# Minibinder substitutions against Streptomyces acetoacetate decarboxylase

The target was acetoacetate decarboxylase from Streptomyces.

Target sequence: MSDPTGGSDTSGDTRDPGDTGDGGGTEVPYPPAPWRSRGEMSLGLLPARHRRAVPPDLRPLGSAARLGIGLVRYREGTLSYDELMLGTLVRRGHRAGLLIERIWVSDPASMWGGRRIWRVPKEMAEFSWTDRSVTIHDGDGLLAGVTLRPGRVRIPAVPLMAPGFGGSADERLFIPGRLVGTVRRQAMEITAWSDRLPSLKRPRTRIAVVVHPFRMTVPGPVHC

Starting binder: MDEEIVKELVKLAEKLFEGPLDKQIKTMFELMMMIEKKGIKHEEVQEARKIVMKKGKKLYKKEKNEDKKELLEFGMDIVEEVADSVEP

This is the structural model for those sequences.
């Protein structure tokens, strides 16, 4: 065995991966941009109890009391994984998009790629889907639960922009995502919501859509 | 109150009742952008909401096609959401 002379790296060897303080463990390889995928995506606007803090380089689009939510199942493509994102609709000059404030993914390559390429704060989570519902857990337990109720009307082959913002006020990145897919309206019901997430005025929204199937391209970021 | 701004809001918002779904989504963002860029105030938004919702409810009551009723309902949901997003 190693004695104290070399103890910094050996003992409870399993002991403190989290001592890095950066979260998410050791960086793994990830594919370069662009990322291309097929899957299904649910997007909605939830009523937040409190105004969202918006960095000084951005302005809220509409009210800062709305929380954008995205749930994505990337079925195939560059990477396959599940994703939850939360953010605020904002603008910077003529560009509008979702400022990605919180984002969880089920794949470490996605997490590190997101952090490095687009500077969005991806964390790891596990996603348990049923037919129309998902529960999401991270290292601290149940994070969120959502039930999705799509409408009847569908519009196929709709081209859509899915723009986002990453980075920081000093080095803002624009993420010009684009997709084509079949769009339906839907209702979202929040069945679980951790107190670690922004409080909601109501656990539901009808301002939501699902895009299924979609084809999506996320190019490399654009410096603002 | 700026009555010209109210008229502009109403004209744009009424497109929410025409569908299809992708146009309704686009119009929602156009409304949000217009309100932000022009600094439109709560009272003007609420006046436009009143006018647009009256028309939307009338259209919904007369509509027999279930798919078109779904789109009208979504359009009215968007009107209410956009109006609620502008604080006093």
């Amino acid at each position: 065995m190693s004695d104290p002379t070399g103890g910094s790296d050996t003992s409870g060897d399993t002991r403190d991966p989290g001592d890095t303080g950066d979260g998410g463990g050791t960086e793994v390889p990830y594919p370069p941009a662009p990322w291309r995928s097929r899957g299904e995506m649910s997007l909605g606007l939830l009523p937040a109890r409190h105004r969202r803090a918006v960095p000084p380089d951005l302005r809220p689009l509409g009210s800062a009391a709305r929380l954008g939510i995205g749930l994505v199942r990337y079925r195939e493509g560059t990477l396959s994984y599940d994703e939850l994102m939360l953010g605020t609709l904002v603008r910077r000059g003529h560009r509008a998009g979702l400022l990605i404030e919180r984002i969880w993914v089920s794949d470490p390559a996605s997490m590190w790629g997101g952090r490095r390429i687009w500077r969005v704060p991806k964390e790891m989570a596990e996603f348990s889907w049923t037919d129309r519902s998902v529960t999401i857990h991270d290292g601290d337990g149940l994070l969120a639960g959502v039930t999705l109720r799509p409408g009847r009307v569908r519009i196929p082959a709709v081209p859509l922009m899915a723009p986002g913002f990453g980075g920081s006020a000093d080095e803002r990145l624009f993420i010009p995502g684009r997709l084509v897919g079949t769009v339906r309206r839907q209702a979202m019901e929040i069945t679980a919501w951790s107190d670690r997430l922004p409080s909601l005025k109501r656990p539901r929204t009808r301002i939501a859509v699902v895009v299924h199937p979609f084809r999506m391209t996320v190019p490399g970021p654009v410096h603002c | 109150m700026d009555e010209e701004i109210v008229k502009e809001l109403v004209k744009l918002a009424e497109k929410l009742f025409e569908g299809p779904l992708d146009k309704q989504i686009k119009t929602m963002f156009e409304l949000m952008m217009m309100i932000e860029k022009k600094g439109i105030k709560h009272e003007e938004v609420q006046e436009a909401r009143k006018i647009v919702m009256k028309k939307g409810k009338k259209l919904y009551k007369k509509e027999k096609n279930e798919d078109k009723k779904e789109l009208l309902e979504f359009g009215m949901d968007i009107v209410e959401e956009v109006a609620d997003s502008v604080e006093p």

All structures and changes in binding were predicted by a computer model, not measured in the lab.

## Binder helix 4 and the C-terminal loop

In the E73->W variant, recognition of the target was predicted to be poorer than in the starting design. E73, on binder helix 4, had formed a salt bridge with target R185, whereas tryptophan only grazed target R185 and R206. A bulky neutral ring was probably a poor exchange for a negative charge beside these arginines. The starting design remained the current lead.

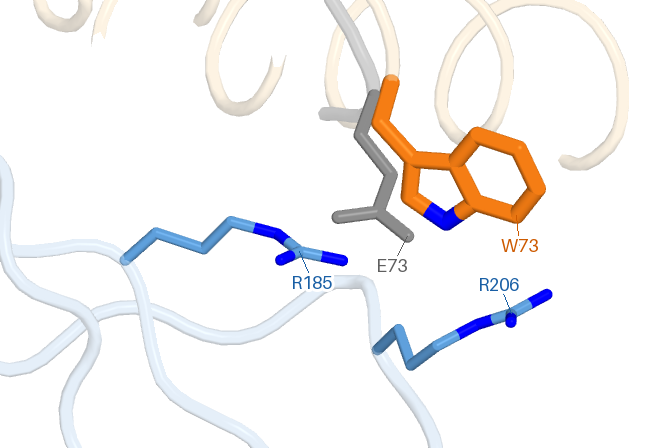
E73->W beside target R185 and R206, with the old side chain in gray, the new one in orange and target residues in blue. Here and below, any dashes link polar atoms that lie close in one sampled model; some don't hold up in repeat predictions, and the text doesn't count them.

According to the model, E87->D likely had no effect on binding. Either acid at this position in the binder's C-terminal loop formed a salt bridge with target R51, so the pairing seemed to tolerate a shorter reach. E87 was retained.

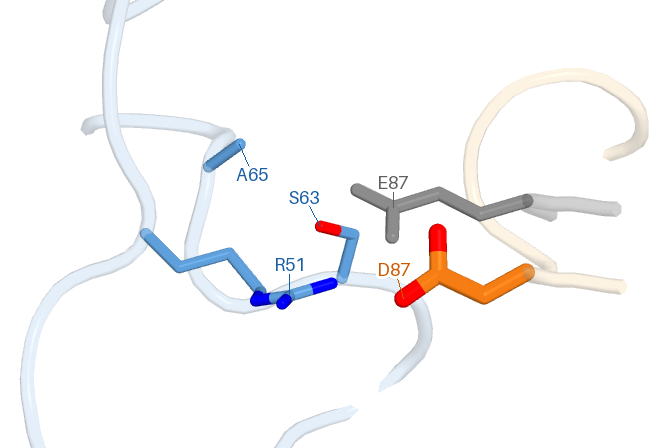
E87->D with target R51, S63 and A65.

E66->D: no real change in predicted binding. This helix 4 residue only brushed target R152, as glutamate or as aspartate. The substitution preserved both the charge and that marginal contact, and it was not carried forward.

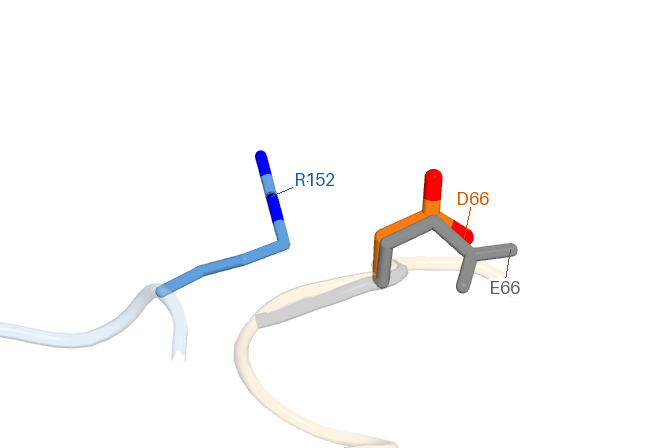
E66->D with target R152.

In the E66->Y variant, modelled recognition was far poorer than in the current lead. Tyrosine found no lasting contact, and the binder shifted on the target. Binder P20, L21 and D22 lost their packing against target I155, R184 and V158, respectively. Instead, binder F17 and L21 settled against target I155 and L160, and binder Q24 hydrogen-bonded to the backbone of target P156. The faint original contact at position 66 did not explain so large an effect. E66 stayed.

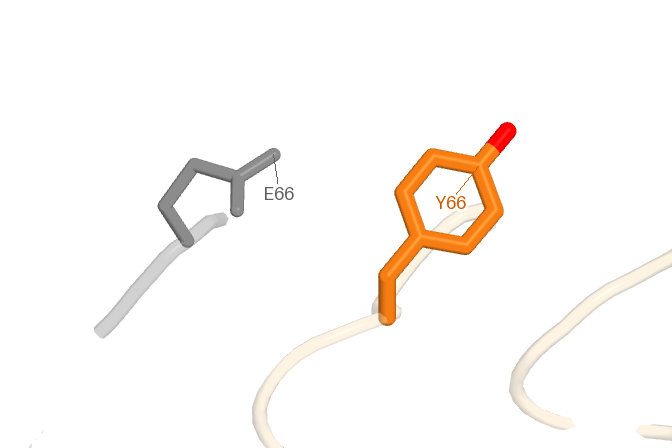
E66->Y, with the old binder laid onto the new pose and no target residue near enough to be drawn.

## Binder residues facing target R91 and R185

The model suggested that K37->Q left binding about the same. K37, on binder helix 2, had lain just within reach of target R91, and glutamine had no stable partner on the target. The position appeared to contribute little either way, and the current lead was unchanged.

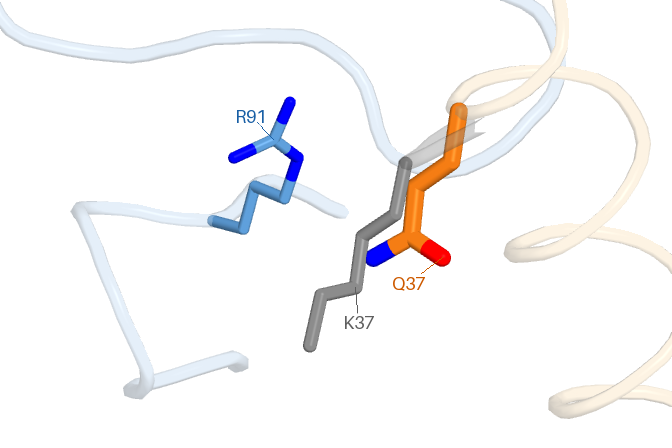
K37->Q with target R91.

E73->S: a worse binder, by prediction. The salt bridge to target R185 gave way to a glancing contact. Since a small polar residue and a large aromatic one had both fallen short here, loss of the acid was a likelier cause than size alone. The substitution was dropped.

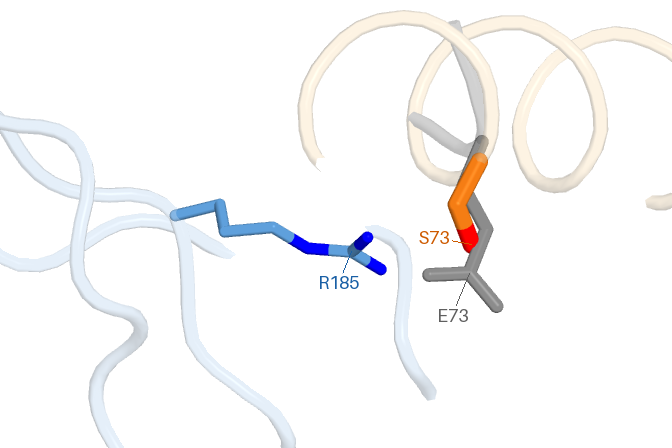
E73->S with target R185.

In the E70->F variant, computed recognition of the target was far poorer than in the current lead. E70, on binder helix 4, had rested against target G151, V153 and R185 and hydrogen-bonded to the backbone of target R152 and V153. With phenylalanine, the model could not place the binder reliably, so no new contacts could be read. A phenyl ring cannot replace a carboxylate's hydrogen bonds, which may have anchored the helix to this target loop. E70 was kept.

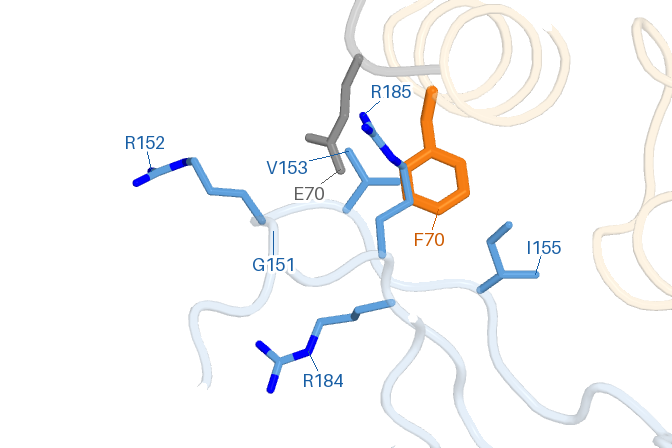
E70->F with target G151, R152, V153, I155, R184 and R185.

## The end of binder helix 4

From what the model said, D84->G likely enhanced binding. Aspartate had formed a salt bridge with target R66, while glycine made no persistent contact at this step, so the contacts did not account for the gain. One possibility was that glycine let the end of the helix and the following loop settle more comfortably. This variant became the current lead.

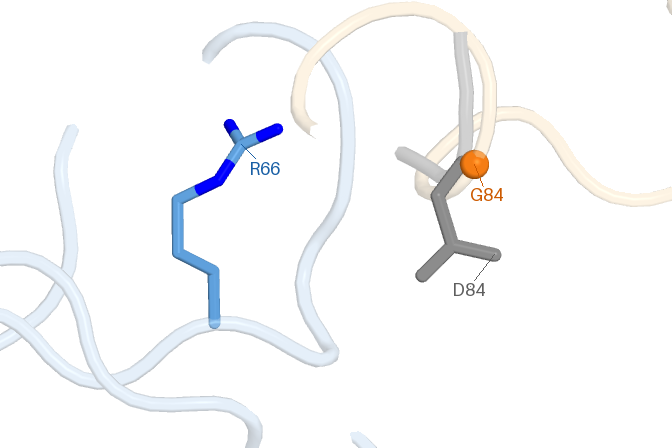
D84->G with target R66.

## Binder helix 2 and the target strands

M32->Y: a better binder in the prediction. In the current lead, M32 on helix 2 had leaned on target R66. Tyrosine lay instead against target L45, L61 and G62. Its broad, rigid ring probably covered these strand leucines better than a flexible methionine could. Y32 was carried forward alongside G84.

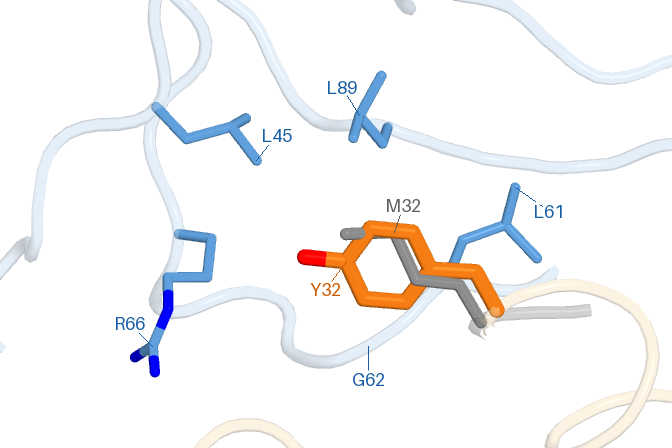
M32->Y with target L45, L61, G62, R66 and L89.

In the I25->V variant, predicted recognition was about equal to that of the current lead. I25, also on helix 2, had packed against target V209, which valine, one carbon smaller, scarcely reached. Loosening this hydrophobic contact seemed to cost little, but it brought no advantage, and I25 stayed.

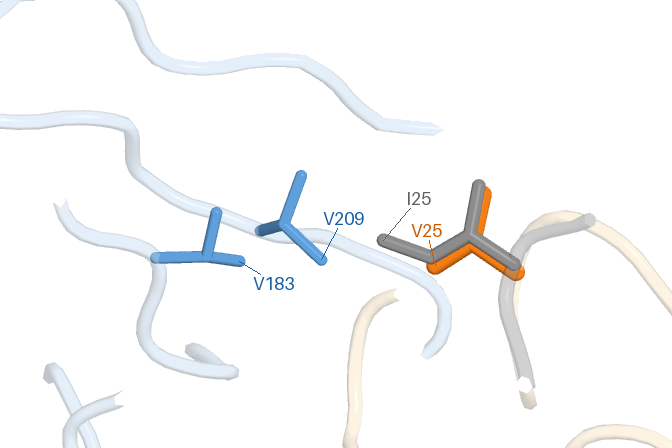
I25->V with target V183 and V209.

The model indicated that E36->S likely strengthened binding. E36, on helix 2, had lain against target R59, L61 and R91 and formed salt bridges with both arginines. Serine hydrogen-bonded to target R91, and elsewhere binder L71 came into contact with target V153. The shorter polar side chain may have let the binder seat itself better, outweighing the lost charge pairs. S36 joined Y32 and G84 in the current lead.

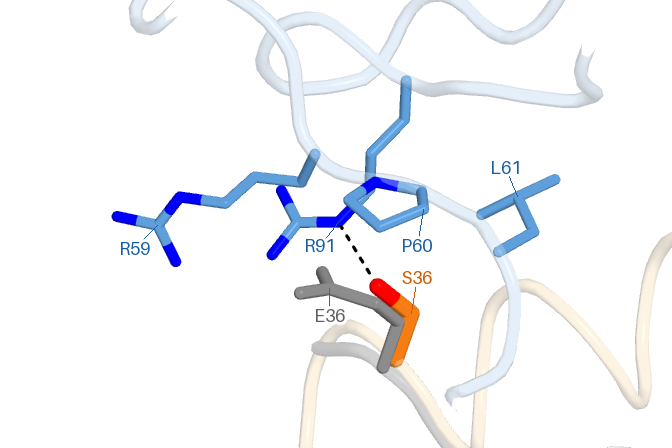
E36->S with target R59, P60, L61 and R91.

## The target strand from V183 to R185

F74->S: a weaker binder, as modelled. Both residues at this helix 4 position touched target R185, but the surroundings rearranged. Binder L21 left target V153 and I155 and met R185, while binder E70 lost its packing against that arginine. New packing of binder E73 against target R185, and of binder Y32 against target G62, evidently did not compensate. The aromatic ring may have helped hold its neighbours in place, and F74 was retained.

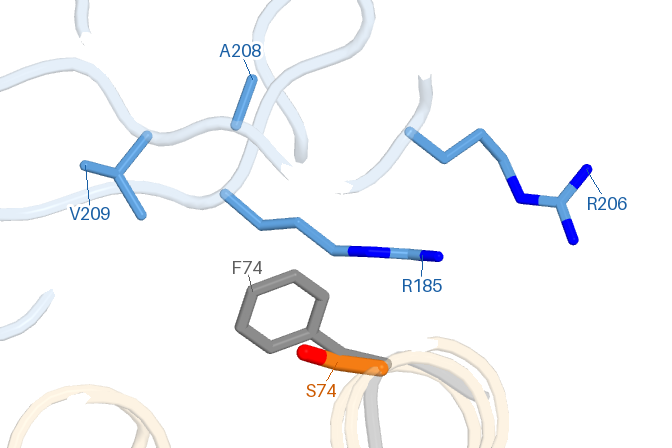
F74->S with target R185, R206, A208 and V209.

In the L21->V variant, recognition was expected to roughly match that of the current lead. Leucine, at the start of helix 2, had reached target V153, I155, V183 and R184, whereas valine sat against target V183 and R185. Binder E73 also lost its salt bridge to target R185, suggesting that the bridge was not essential in every setting. The smaller hydrophobic residue was tolerated but not adopted.

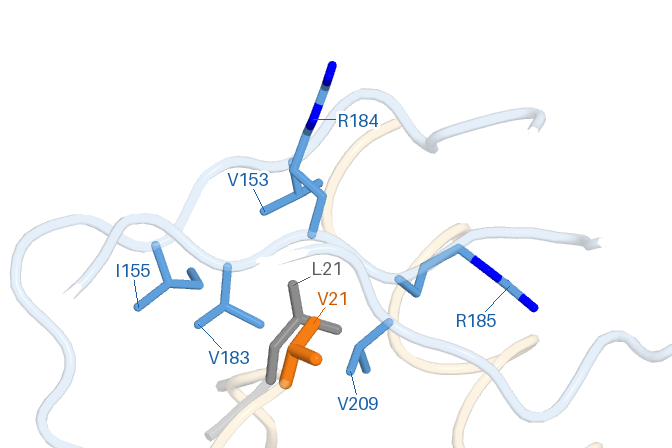
L21->V with target V153, I155, V183, R184, R185 and V209.

## The binder's tail and the target loop from G62 to A64

Going by the model, V86->Y likely diminished binding. V86, in the binder's C-terminal loop, had only skimmed target S63. Tyrosine pressed against target G62 and hydrogen-bonded to its backbone, and binder Y32 also gained contact with that glycine. However, Y32 parted from target L45, and the backbone hydrogen bonds that binder G84 and S85 by then made to target R66 and A64 were lost. Accommodating the ring apparently disturbed more than it added, so V86 stayed.

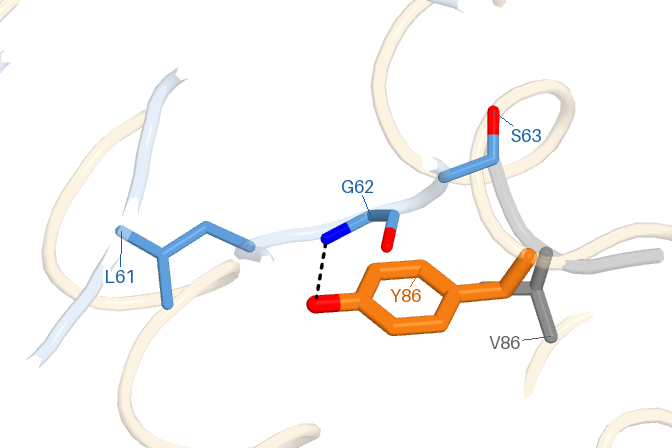
V86->Y with target L61, G62 and S63.

## Binder helix 4 beside target R185 and R206

D77->G: predicted to be a worse binder. Aspartate had formed salt bridges with target R185 and R206, while glycine made only slight contact with target I207. Some contacts appeared elsewhere, including binder M28 against target L45, but binder L21, Y32 and S85 lost their respective contacts with target I155, L45 and A64. The missing charge probably mattered, and glycine may also have loosened the helix. D77 was kept.

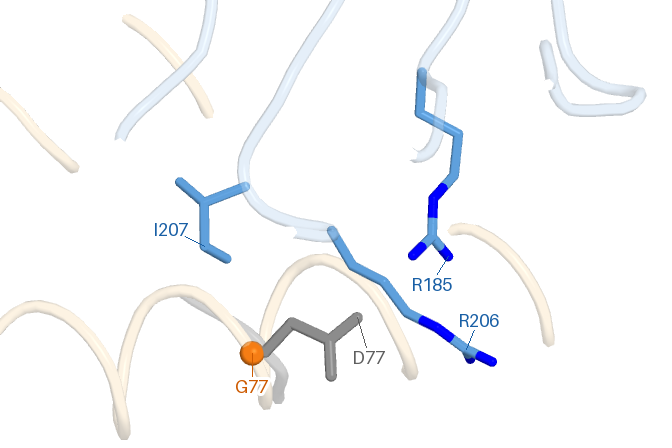
D77->G with target R185, R206 and I207.

In the F74->W variant, modelled recognition was about level with that of the current lead. Tryptophan kept phenylalanine's contact with target R185, reached target V209 and hydrogen-bonded to the backbone of target R206. Meanwhile, target R185 gained a salt bridge with binder E70 but lost those with binder E73 and D77. Gains and losses appeared to cancel, and the substitution was not taken up.

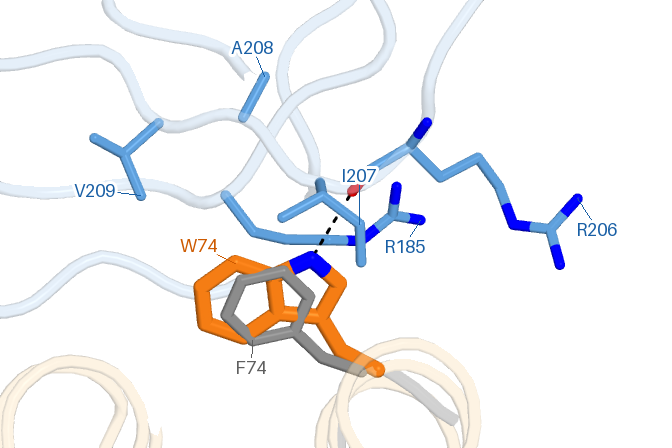
F74->W with target R185, R206, I207, A208 and V209.

## The whole interface

The best design carried M32->Y, E36->S and D84->G. It was predicted to bind far better than the starting design, and its interface was modelled with confidence.

Final binder: MDEEIVKELVKLAEKLFEGPLDKQIKTMFELYMMISKKGIKHEEVQEARKIVMKKGKKLYKKEKNEDKKELLEFGMDIVEEVAGSVEP

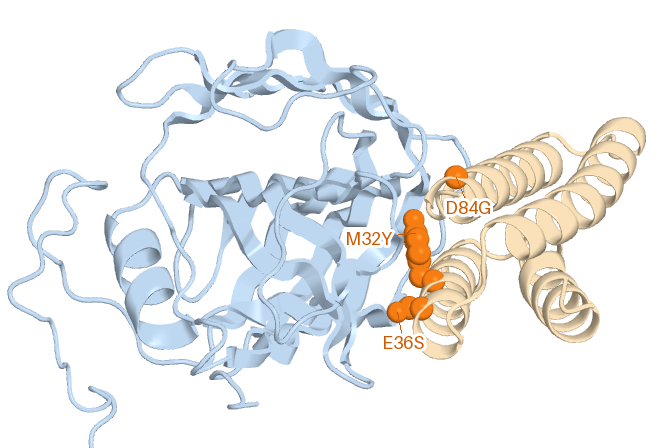
The final complex, with the target in pale blue, the binder in pale orange and the side chains that differ from the start as orange spheres.

The predictions favored an acidic face on binder helix 4: E70 against the backbone of target R152 and V153, E73 beside target R185, and D77 beside target R185 and R206. They also favored an aromatic residue at binder position 74, where phenylalanine and tryptophan served about equally. Binder E81 paired with target R66, although it was never varied.

On binder helix 2, the predictions favored tyrosine at 32 over target L45 and L61, and a small polar serine at 36 beside target R91. Hydrophobic residues at binder positions 21, 25, 29 and 33 supplied further packing, with valine tolerated at either 21 or 25. Near the binder's C-terminus, glycine was preferred to aspartate at 84, in a stretch that held the target largely through backbone hydrogen bonds.

The predictions argued against removing the acids at binder positions 70, 73 and 77, shrinking 74 to serine, or placing tyrosine at 66 or 86. Salt bridges had to be judged site by site, since giving them up at binder positions 36 and 84 improved predicted binding.